Biochemist: The target is a cupin domain protein from Rhodobacterales: MTNLDPYETLLAETLAACFGHPVVRAFAPFPTAVKRQPLDPHYCPCSDYFETEAGWPDDTYDPLRRALLAVSPTAHWRETYKGTDIGSDFMDRFGCYSIIGPGGPFASDTGRVWMVYMPPDLDYPDHHHPAQEMYLIVSGSAEFRKAGAPNETLRAGDTAIHVSNQPHAMQTHDEPVLCLVIWKDEFETPPVLTSGV

The starting design is a 72-residue minibinder: SNYTASELVDAHAELVGKIYMLIDEAEENGSISKEKVEKAEKEVKKFAKKYGNPEAIEKAEKLYERLKKYVQ

Predicted complex (target, then binder):
């Protein structure tokens, strides 16, 4: 008895991936009492890149990846960094929508969850925010860079933790990357480019 | 029928999360107390009675049986 719509399916797959991962569940006990909220779809060119992306190298989280893909045509794709000097190539190719939080299909008072997609050969430069942050790599790979630590390439099942206001960046090379991003504490303040401050 | 699909998904995830945290404790310590296993069983039964979703119940019960193997 599983008559879930695509957004309810996405919520179920998101929670399954997070609670099934010992590092992720220790970081952010996933918010309970999420509430469905109205969604106002918003198109960005990044959705075309995500929807046509092929050759994902790992199937560990394929149910989650398919659920993220299924909602893409009606998601509210975010224009993160609109009005900055990050440039139109980044703005057109960097993909982000909320799963739990403002602009997403669900809301919670205790945290937020986003998806991030980056096609191959894209650099997401140093940025920071007050929220503590966990990345879970769903598929693909990216090089993660953060203040005070060596760079590392992360793949499906790997995680990255960013402490409050820690500058961090990520870069794709030959493969795309798909991530869940979990925010806890002080999560009302949006990210800013570190060079812009 | 007195619940939405979103309420079912959220309650199931909360239950599963609690059982996973107990499994983490049990694996760290090599065992878990009978009292904690009995509490988890009661929560699975409360979930089953309120929601009645066979697939969600089966998933929670599989995790509970994994936890139960650690009881002293």
């Amino acid at each position: 008895m599983t008559n879930l719509d695509p957004y309810e399916t996405l919520l179920a797959e998101t929670l399954a991936a997070c609670f099934g991962h010992p590092v992720v569940r220790a970081f952010a006990p996933f918010p309970t009492a999420v509430k469905r909220q109205p969604l106002d779809p918003h198109y960005c060119p990044c959705s075309d890149y995500f929807e046509t992306e092929a050759g994902w190298p790992d199937d560990t989280y394929d149910p989650l990846r398919r659920a993220l893909l299924a909602v893409s045509p009606t998601a509210h794709w975010r224009e993160t960094y609109k009005g900055t000097d990050i440039g139109s190539d980044f703005m057109d190719r960097f993909g982000c929508y909320s799963i739990i939080g403002p602009g997403g299909p669900f809301a919670s008072d205790t945290g937020r969850v986003w998806m991030v997609y980056m096609p191959p050969d894209l650099d997401y430069p140093d940025h920071h925010h007050p929220a503590q942050e966990m990345y879970l790599i769903v598929s693909g790979s990216a090089e993660f860079r953060k203040a005070g630590a060596p760079n590392e390439t992360l793949r499906a099942g790997d995680t990255a933790i960013h402490v409050s206001n820690q500058p961090h960046a990520m870069q794709t090379h030959d493969e795309p990357v798909l991530c869940l991003v979990i925010w806890k504490d002080e999560f009302e303040t949006p990210p800013v480019l570190t060079s812009g401050v | 029928s007195n619940y939405t699909a979103s309420e079912l998904v959220d309650a199931h995830a909360e239950l599963v999360g609690k059982i996973y945290m107990l499994i983490d404790e049990a694996e760290e310590n090599g065992s878990i107390s009978k009292e904690k296993v009995e509490k988890a069983e009661k929560e699975v039964k409360k979930f089953a009675k309120k929601y009645g979703n066979p697939e969600a119940i089966e998933k929670a019960e599989k995790l509970y049986e994994r936890l139960k193997k650690y009881v002293q």

Where do they meet?

Structural biologist: The structures and binding changes here are computed, not observed. The binder's first helix lies against target helix residues including Leu11, Leu15, Phe19 and Arg25, and the target loop around Thr32 and Val34. The target's N-terminus is nearby.

Biochemist: Is the Val9Tyr design predicted to bind more tightly than the start?

Structural biologist: No, less tightly. Binder Val9 nestles against target Leu4, Leu11 and Ala12, and with tyrosine there is no reliable binding pose. The ring may be too large for that hydrophobic patch. The start remains the current lead.

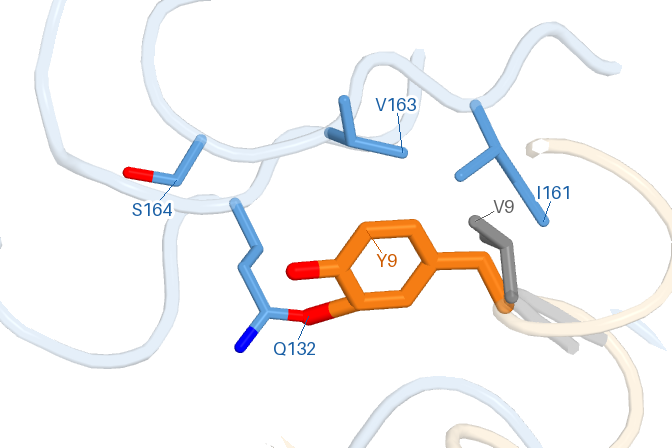
Val9Tyr with the old binder overlaid on the new pose, showing the old side chain in gray, the new in orange, and target Gln132, Ile161, Val163 and Ser164 in blue. These views use one predicted model apiece and draw its polar contacts as dashes; only those that persist from model to model count as bonds in the text.

Biochemist: Is Asp10Leu/Ala13Val/Asn53Trp expected to bind more strongly?

Structural biologist: No, it appears to bind more weakly. In the current lead, binder Asp10 hydrogen-bonds to the backbone of target Ala33, binder Ala13 meets target Leu15 and Phe19, and binder loop residue Asn53 grazes target Met1. The new placement is uncertain, and no single replacement can be blamed.

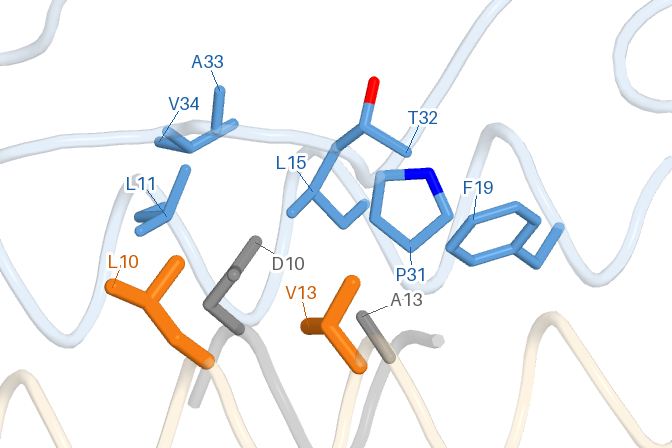
Asp10Leu and Ala13Val with target Leu11, Leu15, Phe19 and Pro31 through Val34.

Biochemist: For Ala13Leu, is predicted binding stronger or weaker?

Structural biologist: Weaker. Alanine's methyl group fits against target Leu15 and Phe19, while leucine yields no dependable pose. There is probably little spare room there.

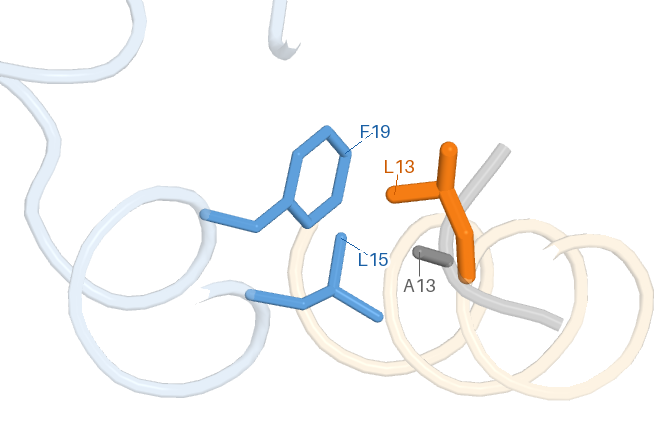
Ala13Leu with target Leu15 and Phe19.

Biochemist: Will Met21Gln let the modelled binder engage more strongly?

Structural biologist: No, less strongly. Binder Met21 rests against target Arg25, and the glutamine design cannot be placed reliably. A polar amide may suit arginine's hydrocarbon stem less well.

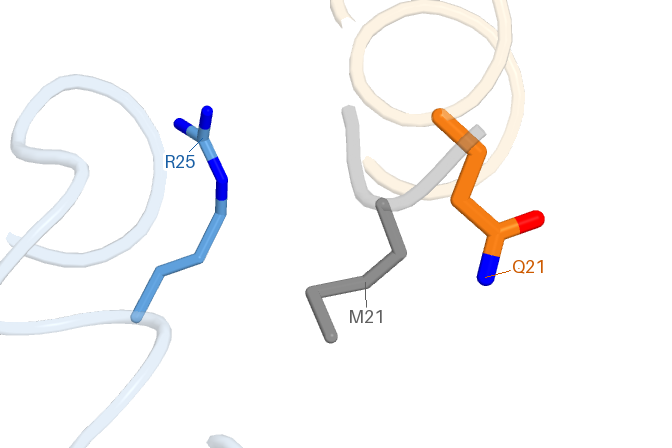
Met21Gln with target Arg25.

Biochemist: Could Tyr20Lys give a tighter predicted hold?

Structural biologist: No, a looser one. Binder Tyr20 covers target Phe19, Gly20 and Arg25. Lysine leaves the pose in doubt, perhaps because it removes the broad ring and brings positive charge toward that arginine.

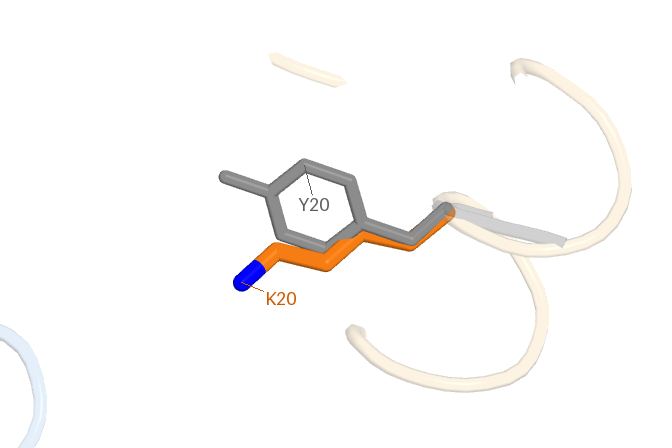
Tyr20Lys with the old binder overlaid on the new pose and no target residue near enough to draw.

Biochemist: Does Glu55Pro bind more tightly than the current lead in the predictions?

Structural biologist: No, less tightly. Glu55, in the binder's third helix, only brushes target Met1 and Thr2, and the proline design has no trustworthy pose. Such light contacts don't explain the loss, though proline could alter the local backbone.

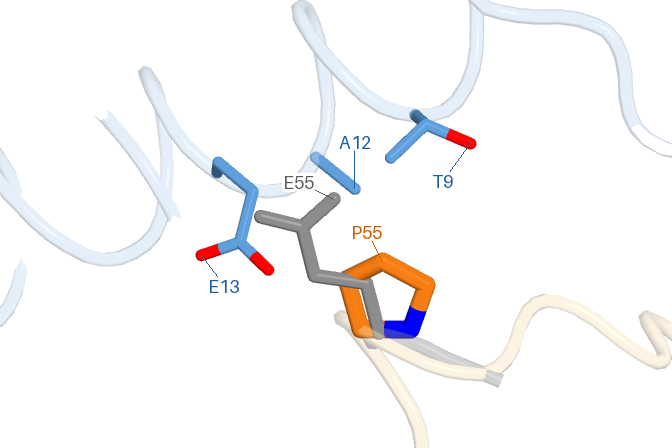
Glu55Pro with the old binder overlaid on the new pose, showing target Thr9, Ala12 and Glu13.

Biochemist: Is Ala13Val/Asp24Glu/Glu55Arg predicted to bind more strongly?

Structural biologist: No, it appears weaker. Besides changing binder Ala13 and Glu55, it lengthens binder Asp24, which forms a salt bridge with target Arg25. The new contacts are uncertain. Crowding near target Leu15 or a shifted salt bridge could contribute, but the effects cannot be separated.

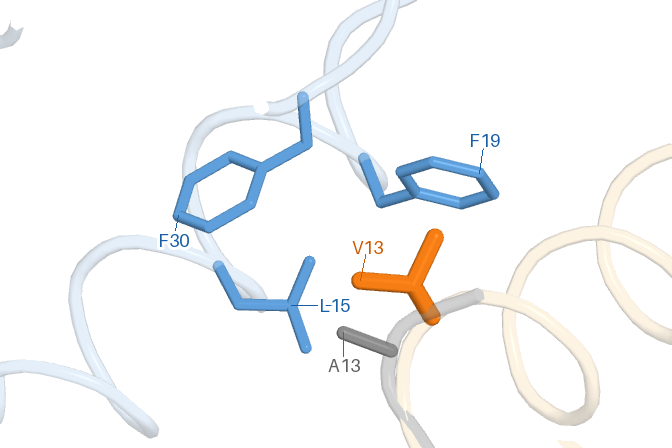
Ala13Val with target Leu15, Phe19 and Phe30.

Biochemist: Which word fits the computed binding of Ser6Leu/Glu14Phe/Tyr20Asn, stronger or weaker?

Structural biologist: Weaker. Binder Ser6 skims target Glu8, Arg36 and Phe106, and binder Glu14 leans on target Thr32. No convincing pose emerges after the replacements. Losing the binder's Tyr20 ring is a plausible cause, given Tyr20Lys, but it isn't isolated here.

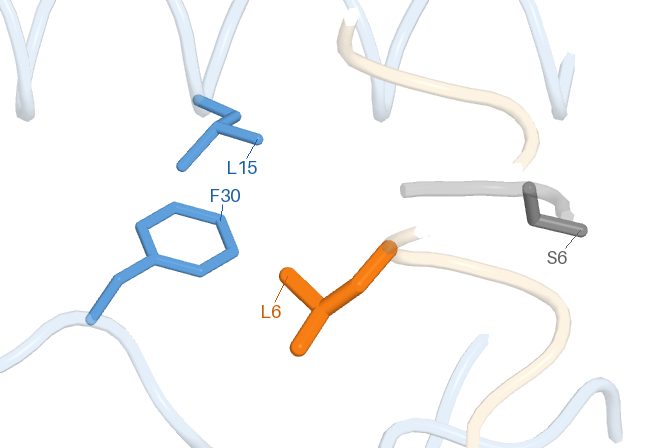
Ser6Leu with the old binder overlaid on the new pose, showing target Leu15 and Phe30.

Biochemist: Will Asp10Leu alone let the modelled binder engage more strongly?

Structural biologist: Yes, more strongly, and it becomes the current lead. Aspartate contacts target Ala33 and Val34, with a hydrogen bond to the Ala33 backbone. Leucine gives up that bond and settles against target Leu11 and Val34. These hydrophobic neighbours probably prefer it to a partly buried charge. So a helpful replacement can be hidden in a losing combination.

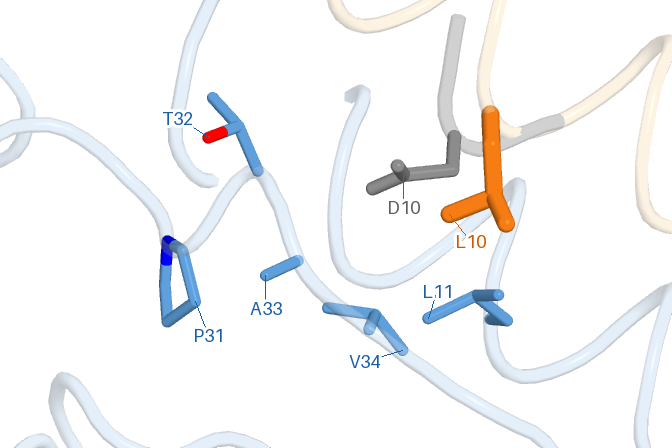
Asp10Leu with target Leu11 and Pro31 through Val34.

Biochemist: Could adding Val9Phe tighten the predicted hold?

Structural biologist: No, it is far looser. Valine's fit against target Leu4, Leu11 and Ala12 gives way to an uncertain pose. As with tyrosine, the aromatic ring seems too bulky.

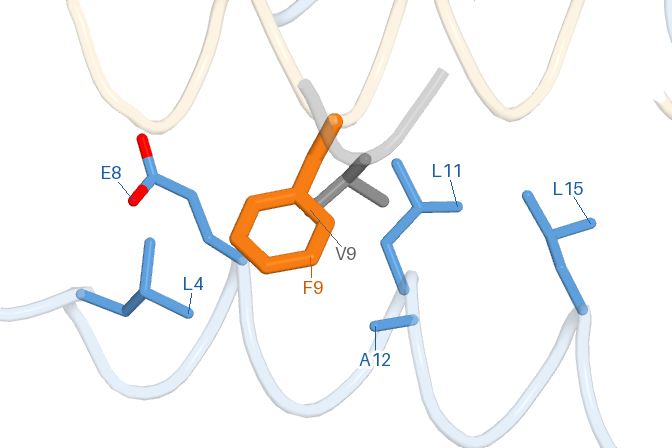
Val9Phe with target Leu4, Glu8, Leu11, Ala12 and Leu15.

Biochemist: Is Asp24Ile computed to bind more tightly than the current lead?

Structural biologist: No, much less tightly. Binder Asp24 lies against target Arg25 and pairs with its charge. Isoleucine cannot make that salt bridge and gives no reliable placement, suggesting the pair helps anchor the helix.

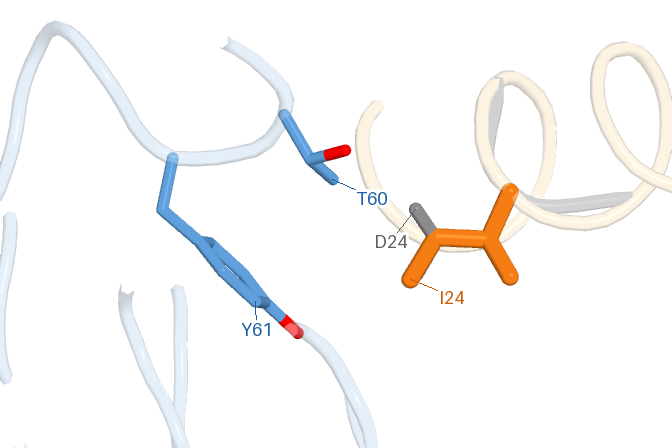
Asp24Ile with the old binder overlaid on the new pose, showing target Thr60 and Tyr61.

Biochemist: Is Ala5His/Val9Tyr/Ala13Asn predicted to bind more strongly?

Structural biologist: No, it appears far weaker. Binder Ala5 lightly touches target Asn3, Leu4 and Glu8, binder Val9 occupies its hydrophobic patch, and binder Ala13 meets target Leu15. All three grow, and the pose becomes unreliable. Crowding would fit the earlier single replacements at binder positions 9 and 13.

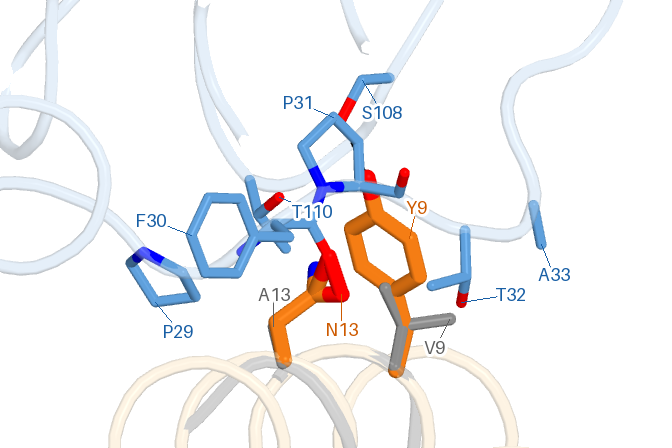
Val9Tyr and Ala13Asn with the old binder overlaid on the new pose, showing target Pro29 through Ala33, Ser108 and Thr110.

Biochemist: For Glu14Arg/Met21Ala/Asn53Asp, is predicted binding stronger or weaker?

Structural biologist: Much stronger, and all three carry forward into the current lead. Binder Glu14 has no steady contact in the Asp10Leu design, whereas arginine hydrogen-bonds to the backbone of target Pro31. Binder Asp53 turns a glancing contact with target Met1 into close packing, perhaps helped by the positively charged N-terminus. Binder position 21 only grazes target Arg25 either way.

Elsewhere, binder Ala5, Val9 and Leu10 gain contact with target Glu8, Met1 and Pro31, respectively. Binder Ser6 loses a hydrogen bond to target Glu8, and binder Leu10 and Tyr20 part from target Leu11 and Phe19. No one replacement can take the credit.

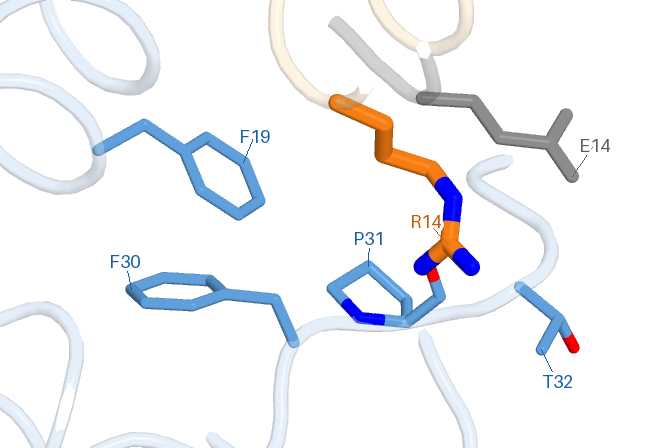
Glu14Arg with target Phe19, Phe30, Pro31 and Thr32.

Biochemist: Will Arg14Phe/Val16Thr/Glu61Lys let the modelled binder engage more strongly?

Structural biologist: No, far less strongly. Phenylalanine lies against target Phe30, Pro31 and Thr32 but cannot supply arginine's hydrogen bond. That loss may matter, although binder positions 16 and 61, without steady target contacts before or after, could affect the fold.

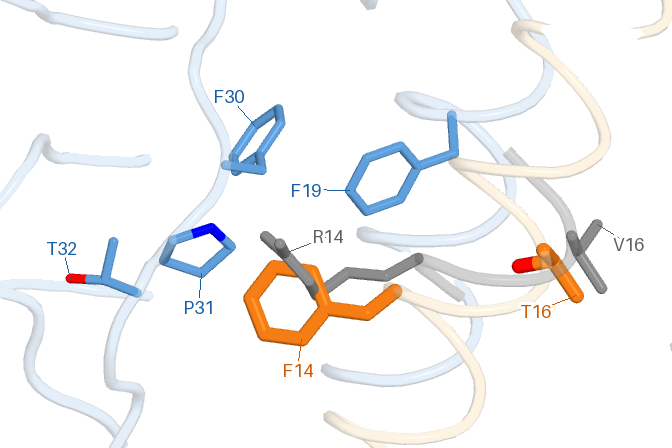
Arg14Phe and Val16Thr with target Phe19, Phe30, Pro31 and Thr32.

Biochemist: Could Ser6Leu by itself give a tighter predicted hold?

Structural biologist: Yes, a tighter hold, making this the current lead. Serine only brushes target Leu11, Val34, Arg36 and Phe106, while leucine sits against target Lys35 and Phe106, probably burying more nonpolar surface. Binder Tyr20 also regains target Phe19, though binder Leu10 loses target Pro31 and Ala33.

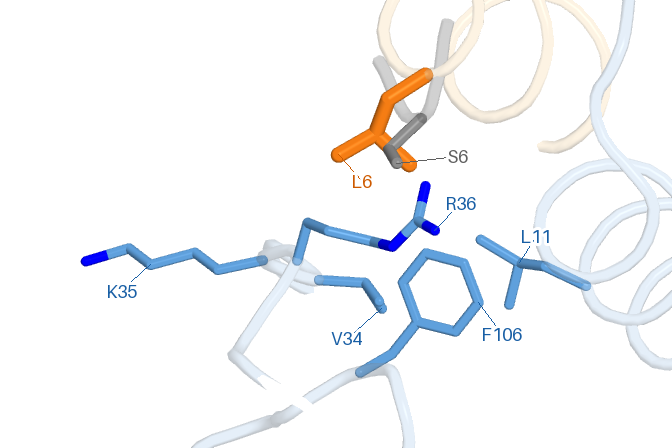
Ser6Leu with target Leu11, Val34, Lys35, Arg36 and Phe106.

Biochemist: Is Leu10Phe expected to bind more tightly than the current lead?

Structural biologist: No, less tightly. Leucine contacts target Val34, and phenylalanine adds target Leu11, Leu15, Thr32 and Ala33, while binder Arg14 gains a hydrogen bond to the target's Thr32 backbone. But binder Leu6 loses its packing with target Lys35, as does binder Tyr20 with target Arg25. The ring may nudge the helix out of position despite touching more.

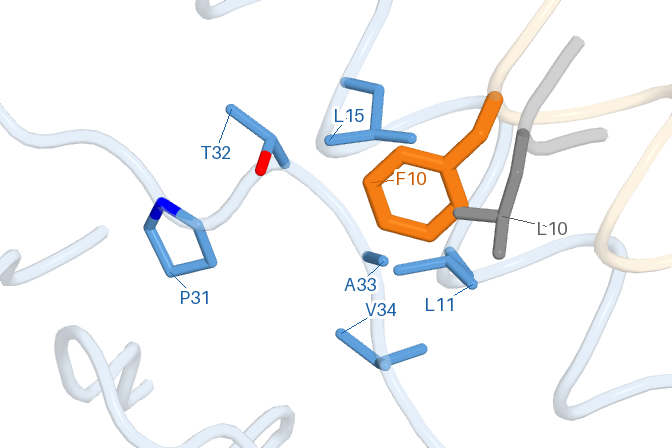
Leu10Phe with target Leu11, Leu15 and Pro31 through Val34.

Biochemist: Is Leu6Gly predicted to bind more strongly?

Structural biologist: No, it appears much weaker. Leucine's packing against target Lys35 and Phe106 disappears, and glycine scarcely reaches target Leu11 and Val34. Binder Leu10 gains target Pro31, but binder Tyr20 loses target Arg25. Glycine probably costs both buried surface and helix stability.

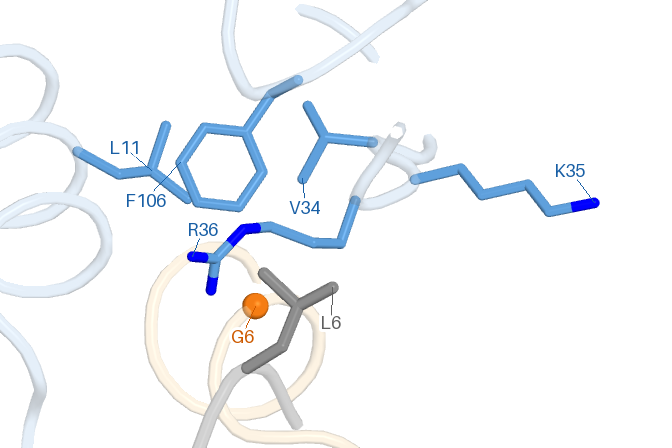
Leu6Gly with target Leu11, Val34, Lys35, Arg36 and Phe106.

Biochemist: Is computed binding stronger or weaker with Val16Tyr?

Structural biologist: Weaker. Binder Val16 just touches target Phe19, and tyrosine finds no lasting contact, although binder Arg14 gains a hydrogen bond to the backbone of target Thr32. The contacts don't readily explain this result.

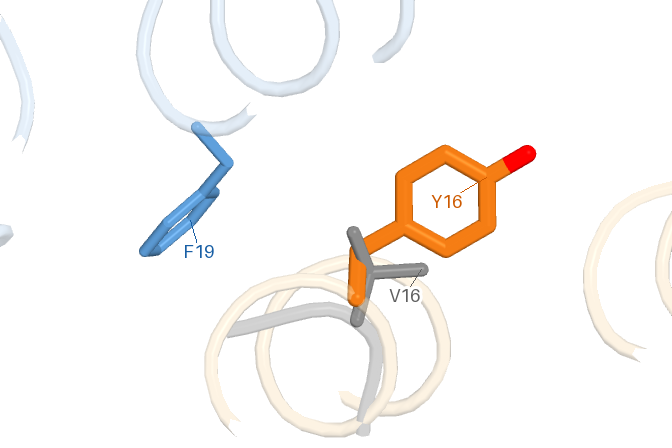
Val16Tyr with target Phe19.

Biochemist: Which design comes out best overall?

Structural biologist: The one carrying Ser6Leu/Asp10Leu/Glu14Arg/Met21Ala/Asn53Asp, with a confidently modelled interface and far stronger predicted binding than the start: SNYTALELVLAHARLVGKIYALIDEAEENGSISKEKVEKAEKEVKKFAKKYGDPEAIEKAEKLYERLKKYVQ

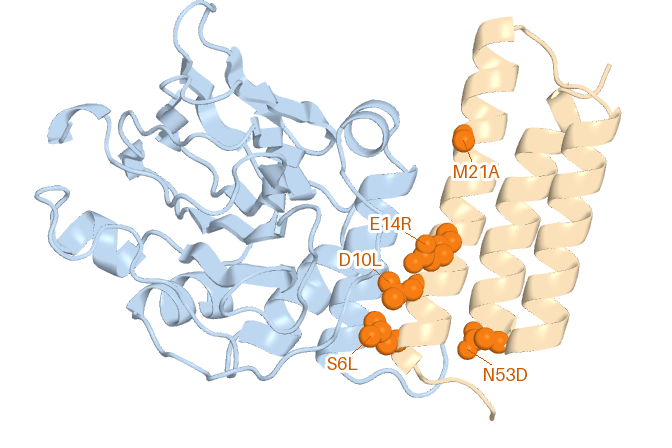
The whole final complex, with the target pale blue, the binder pale orange and side chains that differ from the start as orange spheres.

Biochemist: So what does this target want from a binder?

Structural biologist: The predictions favor a helix with a hydrophobic face of well-matched side chains. Binder Leu6 meets target Lys35 and Phe106, binder Val9 meets target Met1, Leu4, Leu11 and Ala12, and binder Leu10 meets target Val34. The binder's small Ala13 fits against target Leu15 and Phe19. Farther along, an aromatic Tyr20 and an acidic Asp24 on the binder together hold target Arg25.

At the target's N-terminus, binder Leu8, His12, Asp53 and Ala56 surround Met1. Binder Asp53 hydrogen-bonds to target Thr2, and binder Glu55 to the backbone of target Met1. Binder Arg14, Ala21 and Asp53 are favored only as a set, and the arginine's hydrogen bond is not among the best design's steady contacts.

On the binder, the predictions argue against aromatic rings at 9, 10 and 16, larger residues at 13, glycine at 6, glutamine at 21, proline at 55, and giving up the ring at 20 or the negative charge at 24.